# Mutating a nanobody against an MmcQ/YjbR family protein

The surface covered by the modelled binder was a patch of strands, loops and a helix end, mixing basic and hydrophobic side chains. It belonged to an MmcQ/YjbR family DNA-binding protein from Acidobacteriota. All structures and binding effects were computed, and no binder was made or assayed.

Target sequence: MTFRGRSNQGEEHVQRVRRICMGMPECEEKLSHGEPTWFLRKRVFVMFANNHHNDGHVAVWLPAPLGVQGSLIEASPETFFRPPYVGTKGWVGIELDRVGDEELKSYIFEAWKLIKPKRLEFRSCPRPARASG

Starting nanobody: QVQLQESGGGLVQAGGSLRLSCAASAADFEDLDMGWYRQAPGKERAAAAAASSDGSTYAADSVKGRFTISRDNAKNTVYLQMNSLKPEDTAVYYCAAFDLGRPDDDYWGQGTQVTVSS

Residues were numbered sequentially along each chain, not by an antibody scheme. Mutations were always in the binder, and each variant was built on and compared with the best design so far, called the reference.

## 1. S56D + R102E

S56D + R102E was predicted to weaken binding. Neither the starting design nor this variant, with new acids in CDR2 and CDR3, docked reliably, so no contacts could explain the difference.

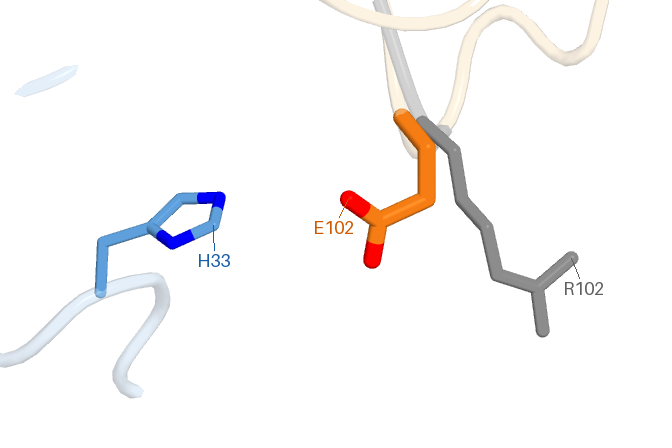
R102E near target H33, with the old binder laid onto the new pose, the old side chain gray, the new one orange and target residues blue. In every panel, a dashed line is a polar contact in that particular model; the text counts only contacts that most of the models share.

## 2. D99K + G101N

With D99K + G101N, both in CDR3, predicted affinity fell. One mutation reversed a charge and the other replaced a flexible glycine, but the binder's placement remained too uncertain to suggest a cause.

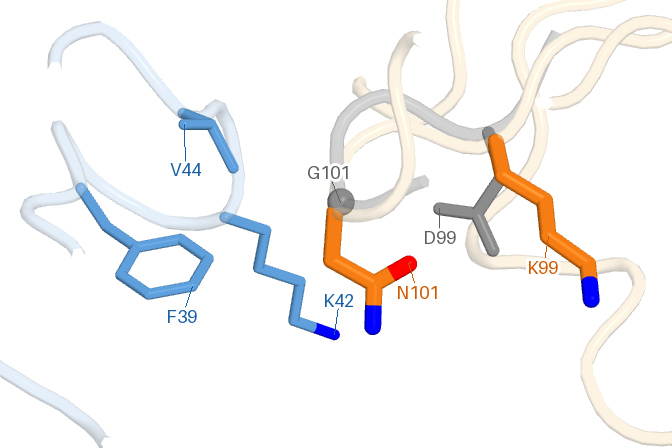
G101N and D99K near target F39, K42 and V44, with the old binder laid onto the new pose.

## 3. Y58K + F98L + D106H

Y58K + F98L + D106H was predicted to impair binding. Removing one aromatic ring from CDR2, and another ring and an acid from CDR3, still gave no dependable interface to interpret.

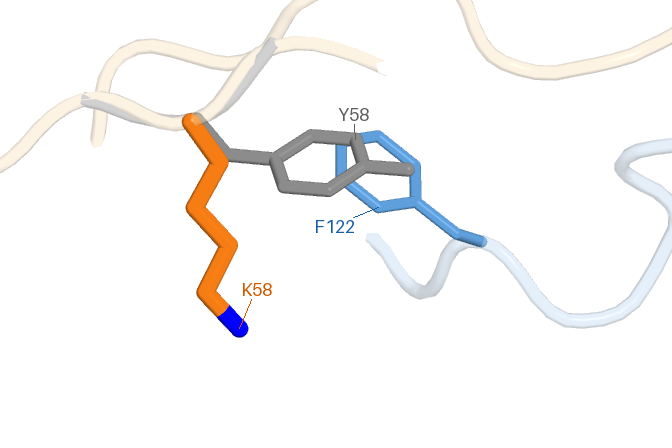
Y58K near target F122, with the old binder laid onto the new pose.

## 4. S53R + Y58K + D106H

S53R + Y58K + D106H was predicted to strengthen binding and became the reference. A defined pose emerged, in which R53 of CDR2 hydrogen-bonded to the backbone of target L114 and K116 and rested against target I115. Its own backbone bonded to target K118, despite their like charges. Binder K58 and H106 only grazed target L66 and K89, respectively.

Arginine suits a helix end, where exposed carbonyls can accept its hydrogen bonds. That made R53 a plausible anchor, although this variant also differed from variant 3 in keeping F98.

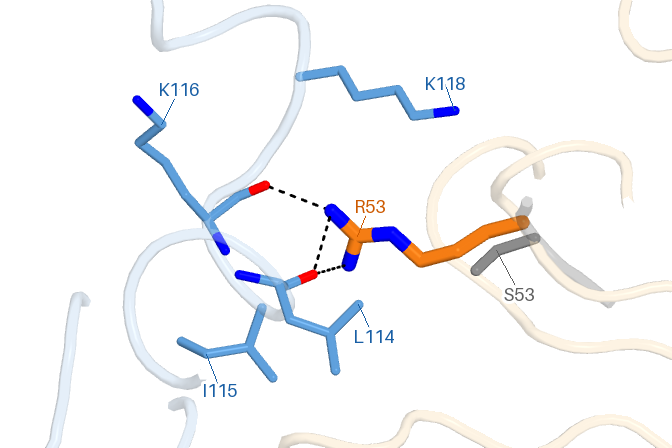
S53R with target L114, I115, K116 and K118.

## 5. D28E + G101V

After D28E + G101V, the modelled interaction got much weaker and the pose became uncertain. In the reference, D28 of CDR1 formed a salt bridge with target R43, and G101 paired backbone to backbone with target strand residue V44. A branched valine may have crowded that close approach, though the longer acid could also have contributed.

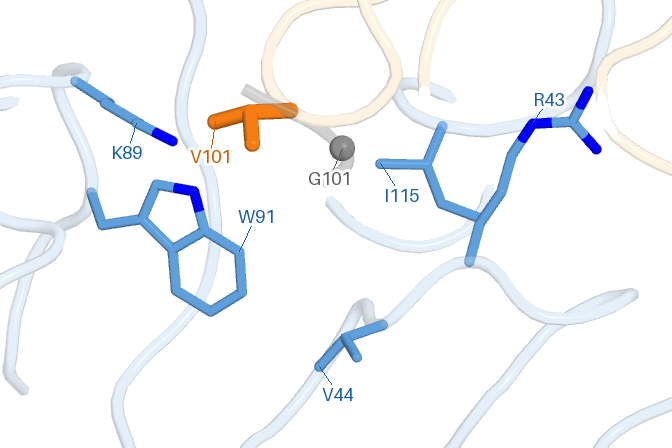
G101V with target R43, V44, K89, W91 and I115.

## 6. S52Q + R53Y + D54P

S52Q + R53Y + D54P was predicted to weaken binding greatly, leaving no reliable pose. Binder S52 and D54 had made little or no contact, whereas R53 had held the target backbone at L114 and K116. Tyrosine could not reproduce arginine's array of hydrogen-bond donors, and proline may have distorted CDR2.

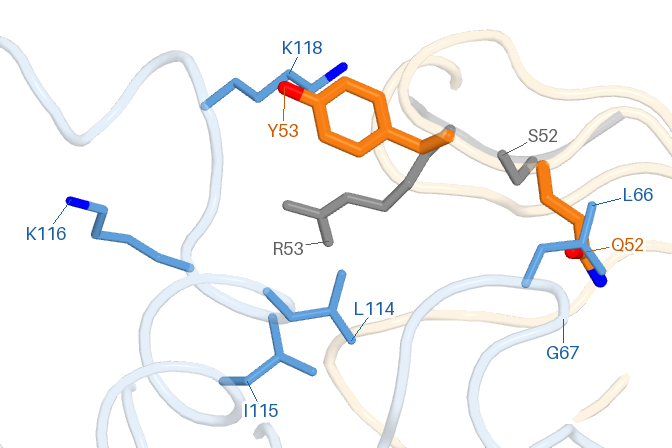
R53Y and S52Q laid onto the earlier pose, near target L66 and L114 to K116.

## 7. D33N + D54E

With D33N + D54E, predicted affinity rose sharply, and both mutations were kept. Binder position 33 in CDR1 made no steady contact before or after, while E54 brushed target L114 as well as the K118 that D54 had reached. Elsewhere, binder A50 packed against target L66, and R53 added a hydrogen bond to the backbone of target K113. The benefit may have been an indirect settling of CDR2, as the mutated residues' own contacts explained little.

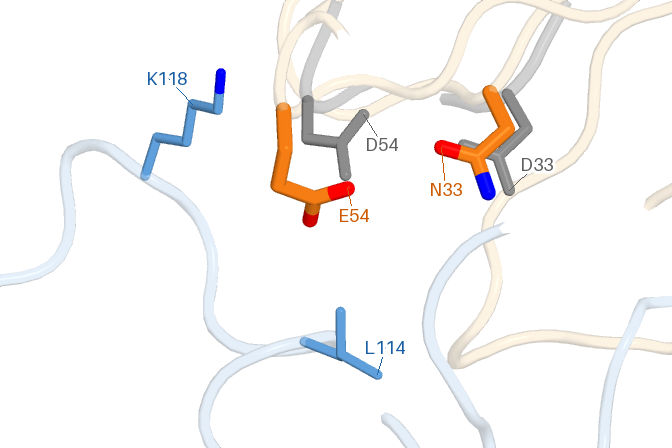
D54E and D33N, with target L114 and K118.

## 8. D99E + D104Y

D99E + D104Y was predicted to improve binding and was carried forward. E99 preserved the salt bridge that D99 had made with target R43, though not its packing. Y104 lay against target M47 and V86, where D104 had had no steady partner, and binder H106 gained a hydrogen bond to target K89. Covering hydrophobic surface with a ring was the likeliest benefit, but neither mutation was tried alone.

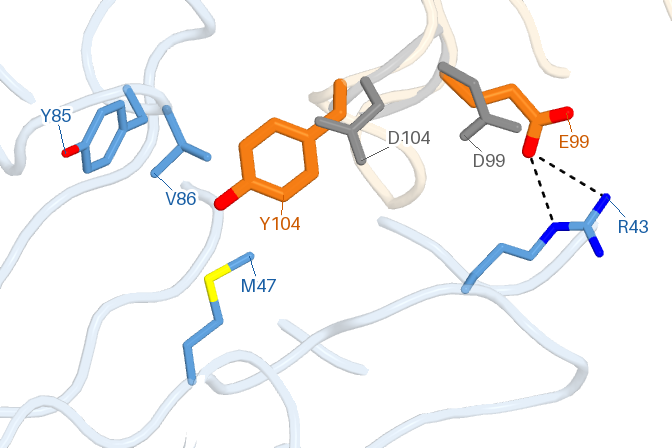
D104Y and D99E with target R43, M47, Y85 and V86.

## 9. D28K + R53I

D28K + R53I was predicted to impair binding severely, and the binder no longer docked with confidence. Isoleucine could not supply R53's hydrogen bonds to the backbone of target K113, L114 and K116. Binder D28 had only skimmed target R119, but a lysine there may have added repulsion.

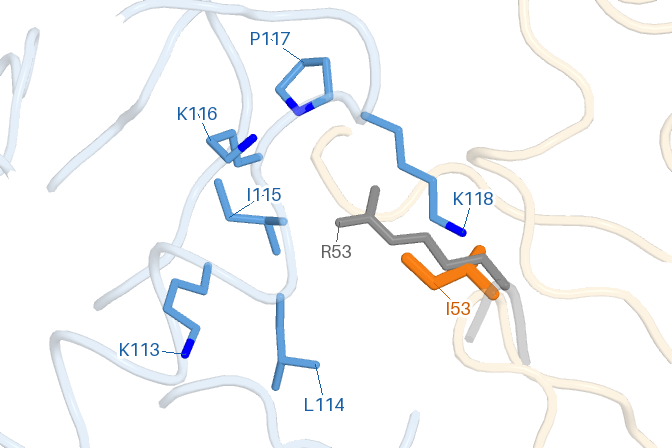
R53I laid onto the earlier pose, beside target K113 to K118.

## 10. G101F + P103K

For G101F + P103K, predicted affinity fell steeply and no clear pose remained. Binder G101 had paired with the backbone of target V44, while P103 had nestled against target V44, V86 and W91 and bonded through its backbone to target K89. A bulky ring and a charged side chain probably both fitted this snug, largely nonpolar site poorly.

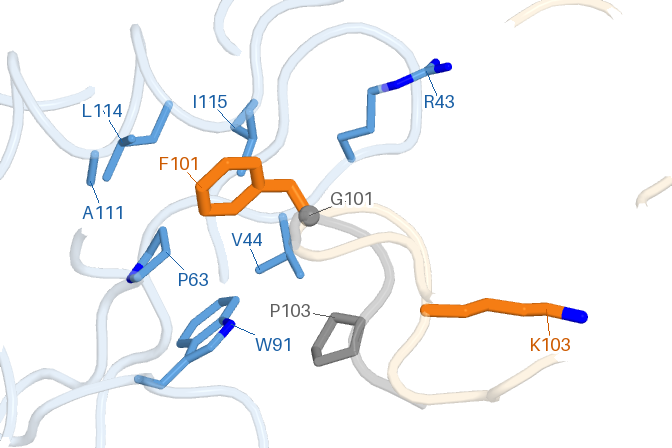
P103K and G101F laid onto the earlier pose, near target V44, P63, W91 and I115.

## 11. S52N + G101F

S52N + G101F made the modelled interaction far weaker, again without a dependable pose. Binder S52 had been resting on target L66, which asparagine may have disturbed. Still, a second large loss with F101, this time with P103 intact, suggested little room beside target V44.

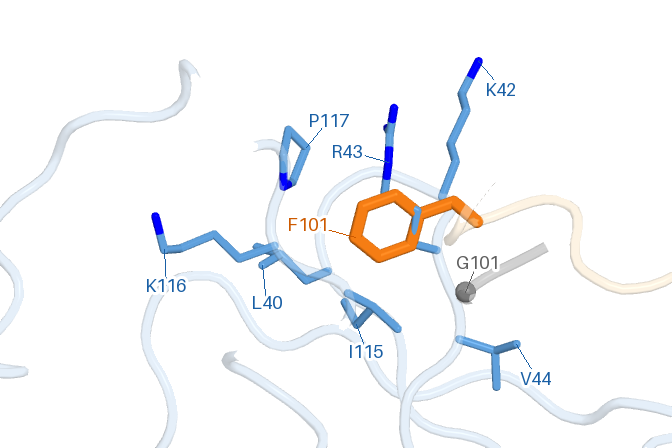
G101F laid onto the earlier pose, near target R43, V44 and I115.

## 12. S52D + G101S

S52D + G101S was predicted to weaken binding substantially, although the binder stayed docked. D52 still touched target L66, and S101 kept the backbone bond to target V44 while pressing on target R43 and I115.

Other contacts moved. Binder L100 lost target I115, and R53 lost its bond to target K113 and approached the like-charged target R43. Binder D31 traded packing on target P117 for a salt bridge with that same arginine, and Y104 reached target H33. Even serine may have displaced its neighbours, though an acid against leucine could also have been costly.

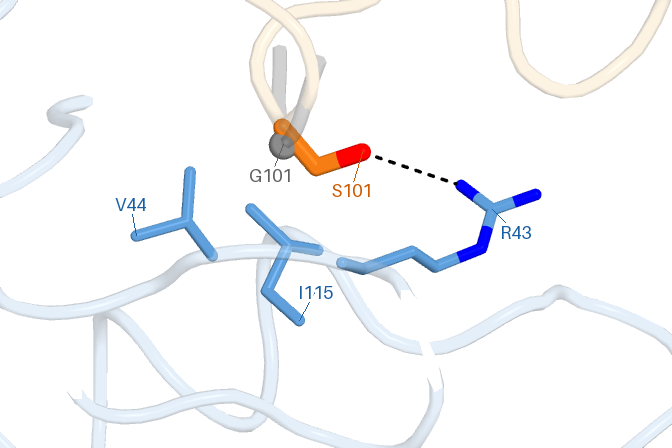
G101S with target R43, V44 and I115.

## 13. R102F + Y104R

With R102F + Y104R, predicted affinity dropped markedly and the pose was lost. Binder R102 had lain against target R43 despite their shared charge, and Y104 had covered target M47 and V86. Any relief of repulsion was apparently outweighed, perhaps by placing arginine on that hydrophobic patch.

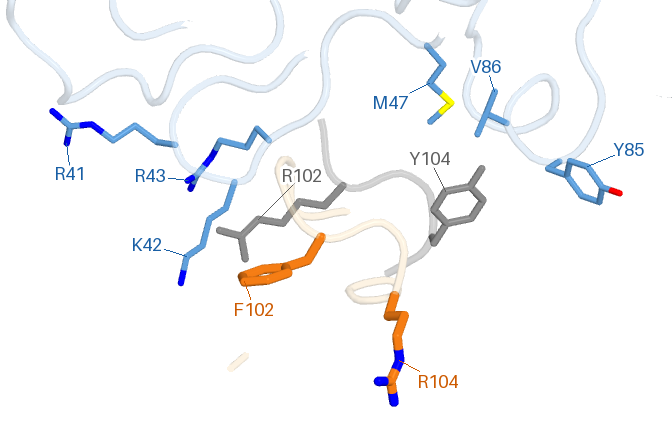
R102F and Y104R laid onto the earlier pose, near target R43, M47 and V86.

## 14. A50F + S56E + L100F

A50F + S56E + L100F was predicted to impair binding strongly, and the pose shifted. F50 packed on target L66, which A50 had only grazed, but E56 and S52 lost contact with it. F100 kept target L114 and I115 while giving up L100's contact with target P63 and backbone bond to target W91. Binder Y104 also left target M47. The larger rings may have pushed the binder out of register.

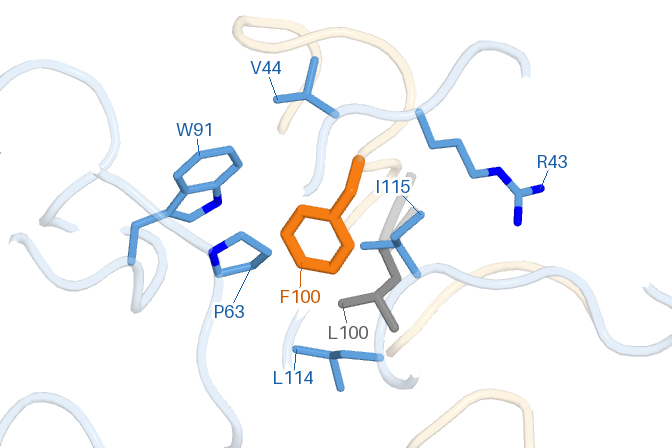
L100F near target P63, W91, L114 and I115, with the old binder laid onto the new pose.

## 15. E54Q + S56G

Following E54Q + S56G, the modelled interaction got weaker. Q54 packed on target L114 but no longer reached target K118, G56 kept only a trace of serine's contact with target L66, and R53 lost its bond to target K113. Removing an acid near a lysine and adding flexibility may both have loosened CDR2.

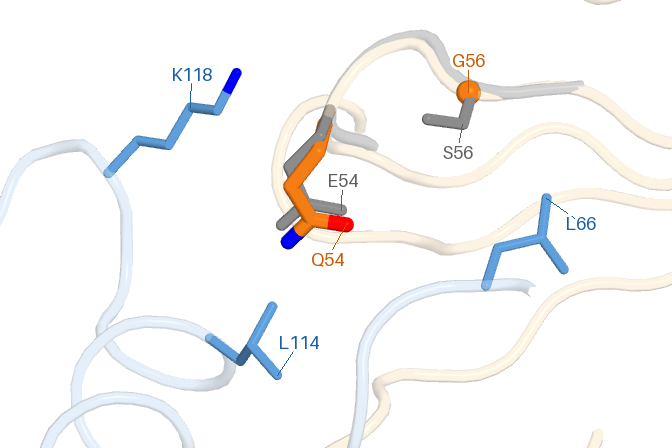
E54Q and S56G with target L66, L114 and K118.

## 16. E30D + R53S

E30D + R53S was predicted to weaken binding greatly. In CDR1, E30 had packed on target K118 and formed a salt bridge with target R119, whereas D30 merely brushed the lysine. S53 retained the backbone bond to target K118 but none of arginine's bonds to the helix end. Both side chains were probably too short, and a new contact between binder Y104 and target H33 did not compensate.

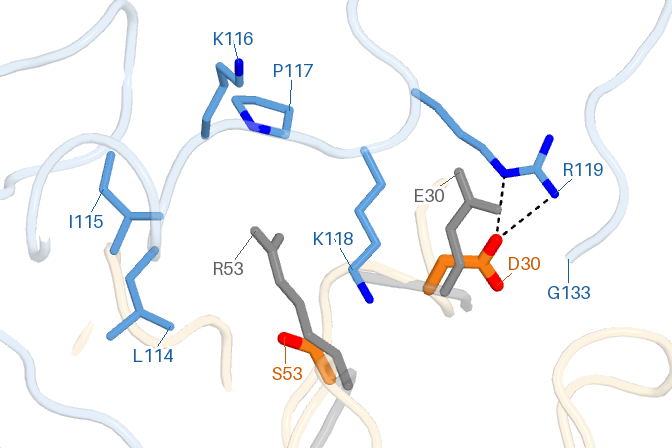
R53S and E30D with target L114 to R119.

## What the predictions favored

The best design was variant 8, carrying D33N + S53R + D54E + Y58K + D99E + D104Y + D106H. It had a confidently modelled interface and far higher predicted affinity than the start.

Final nanobody: QVQLQESGGGLVQAGGSLRLSCAASAADFEDLNMGWYRQAPGKERAAAAAASREGSTKAADSVKGRFTISRDNAKNTVYLQMNSLKPEDTAVYYCAAFELGRPYDHYWGQGTQVTVSS

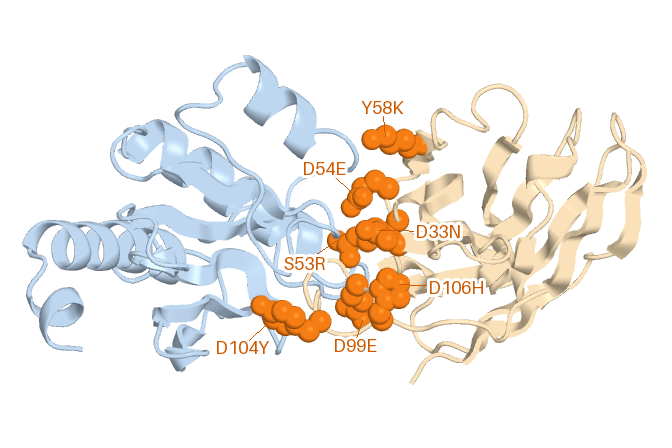
The final complex, with the target pale blue, the binder pale orange and side chains that differ from the start as orange spheres.

In CDR2, the predictions favored arginine at 53 to bond with the target backbone at K113, L114 and K116, and small residues at 50, 52 and 56 around target L66. In CDR3, they favored leucine at 100 against target P63, L114 and I115, glycine at 101 beside target V44, proline at 103 against target W91, and tyrosine at 104 over target M47 and V86. Polar partners completed the interface: glutamates at 30 and 99 for target R119 and R43, and histidine at 106 for target K89.

The changes to avoid, by these predictions, were replacing R53, adding a side chain at 101, enlarging 50 or 100, and putting positive charge at 103 or 104. Because mutations always came in groups, each single-position preference remained an inference.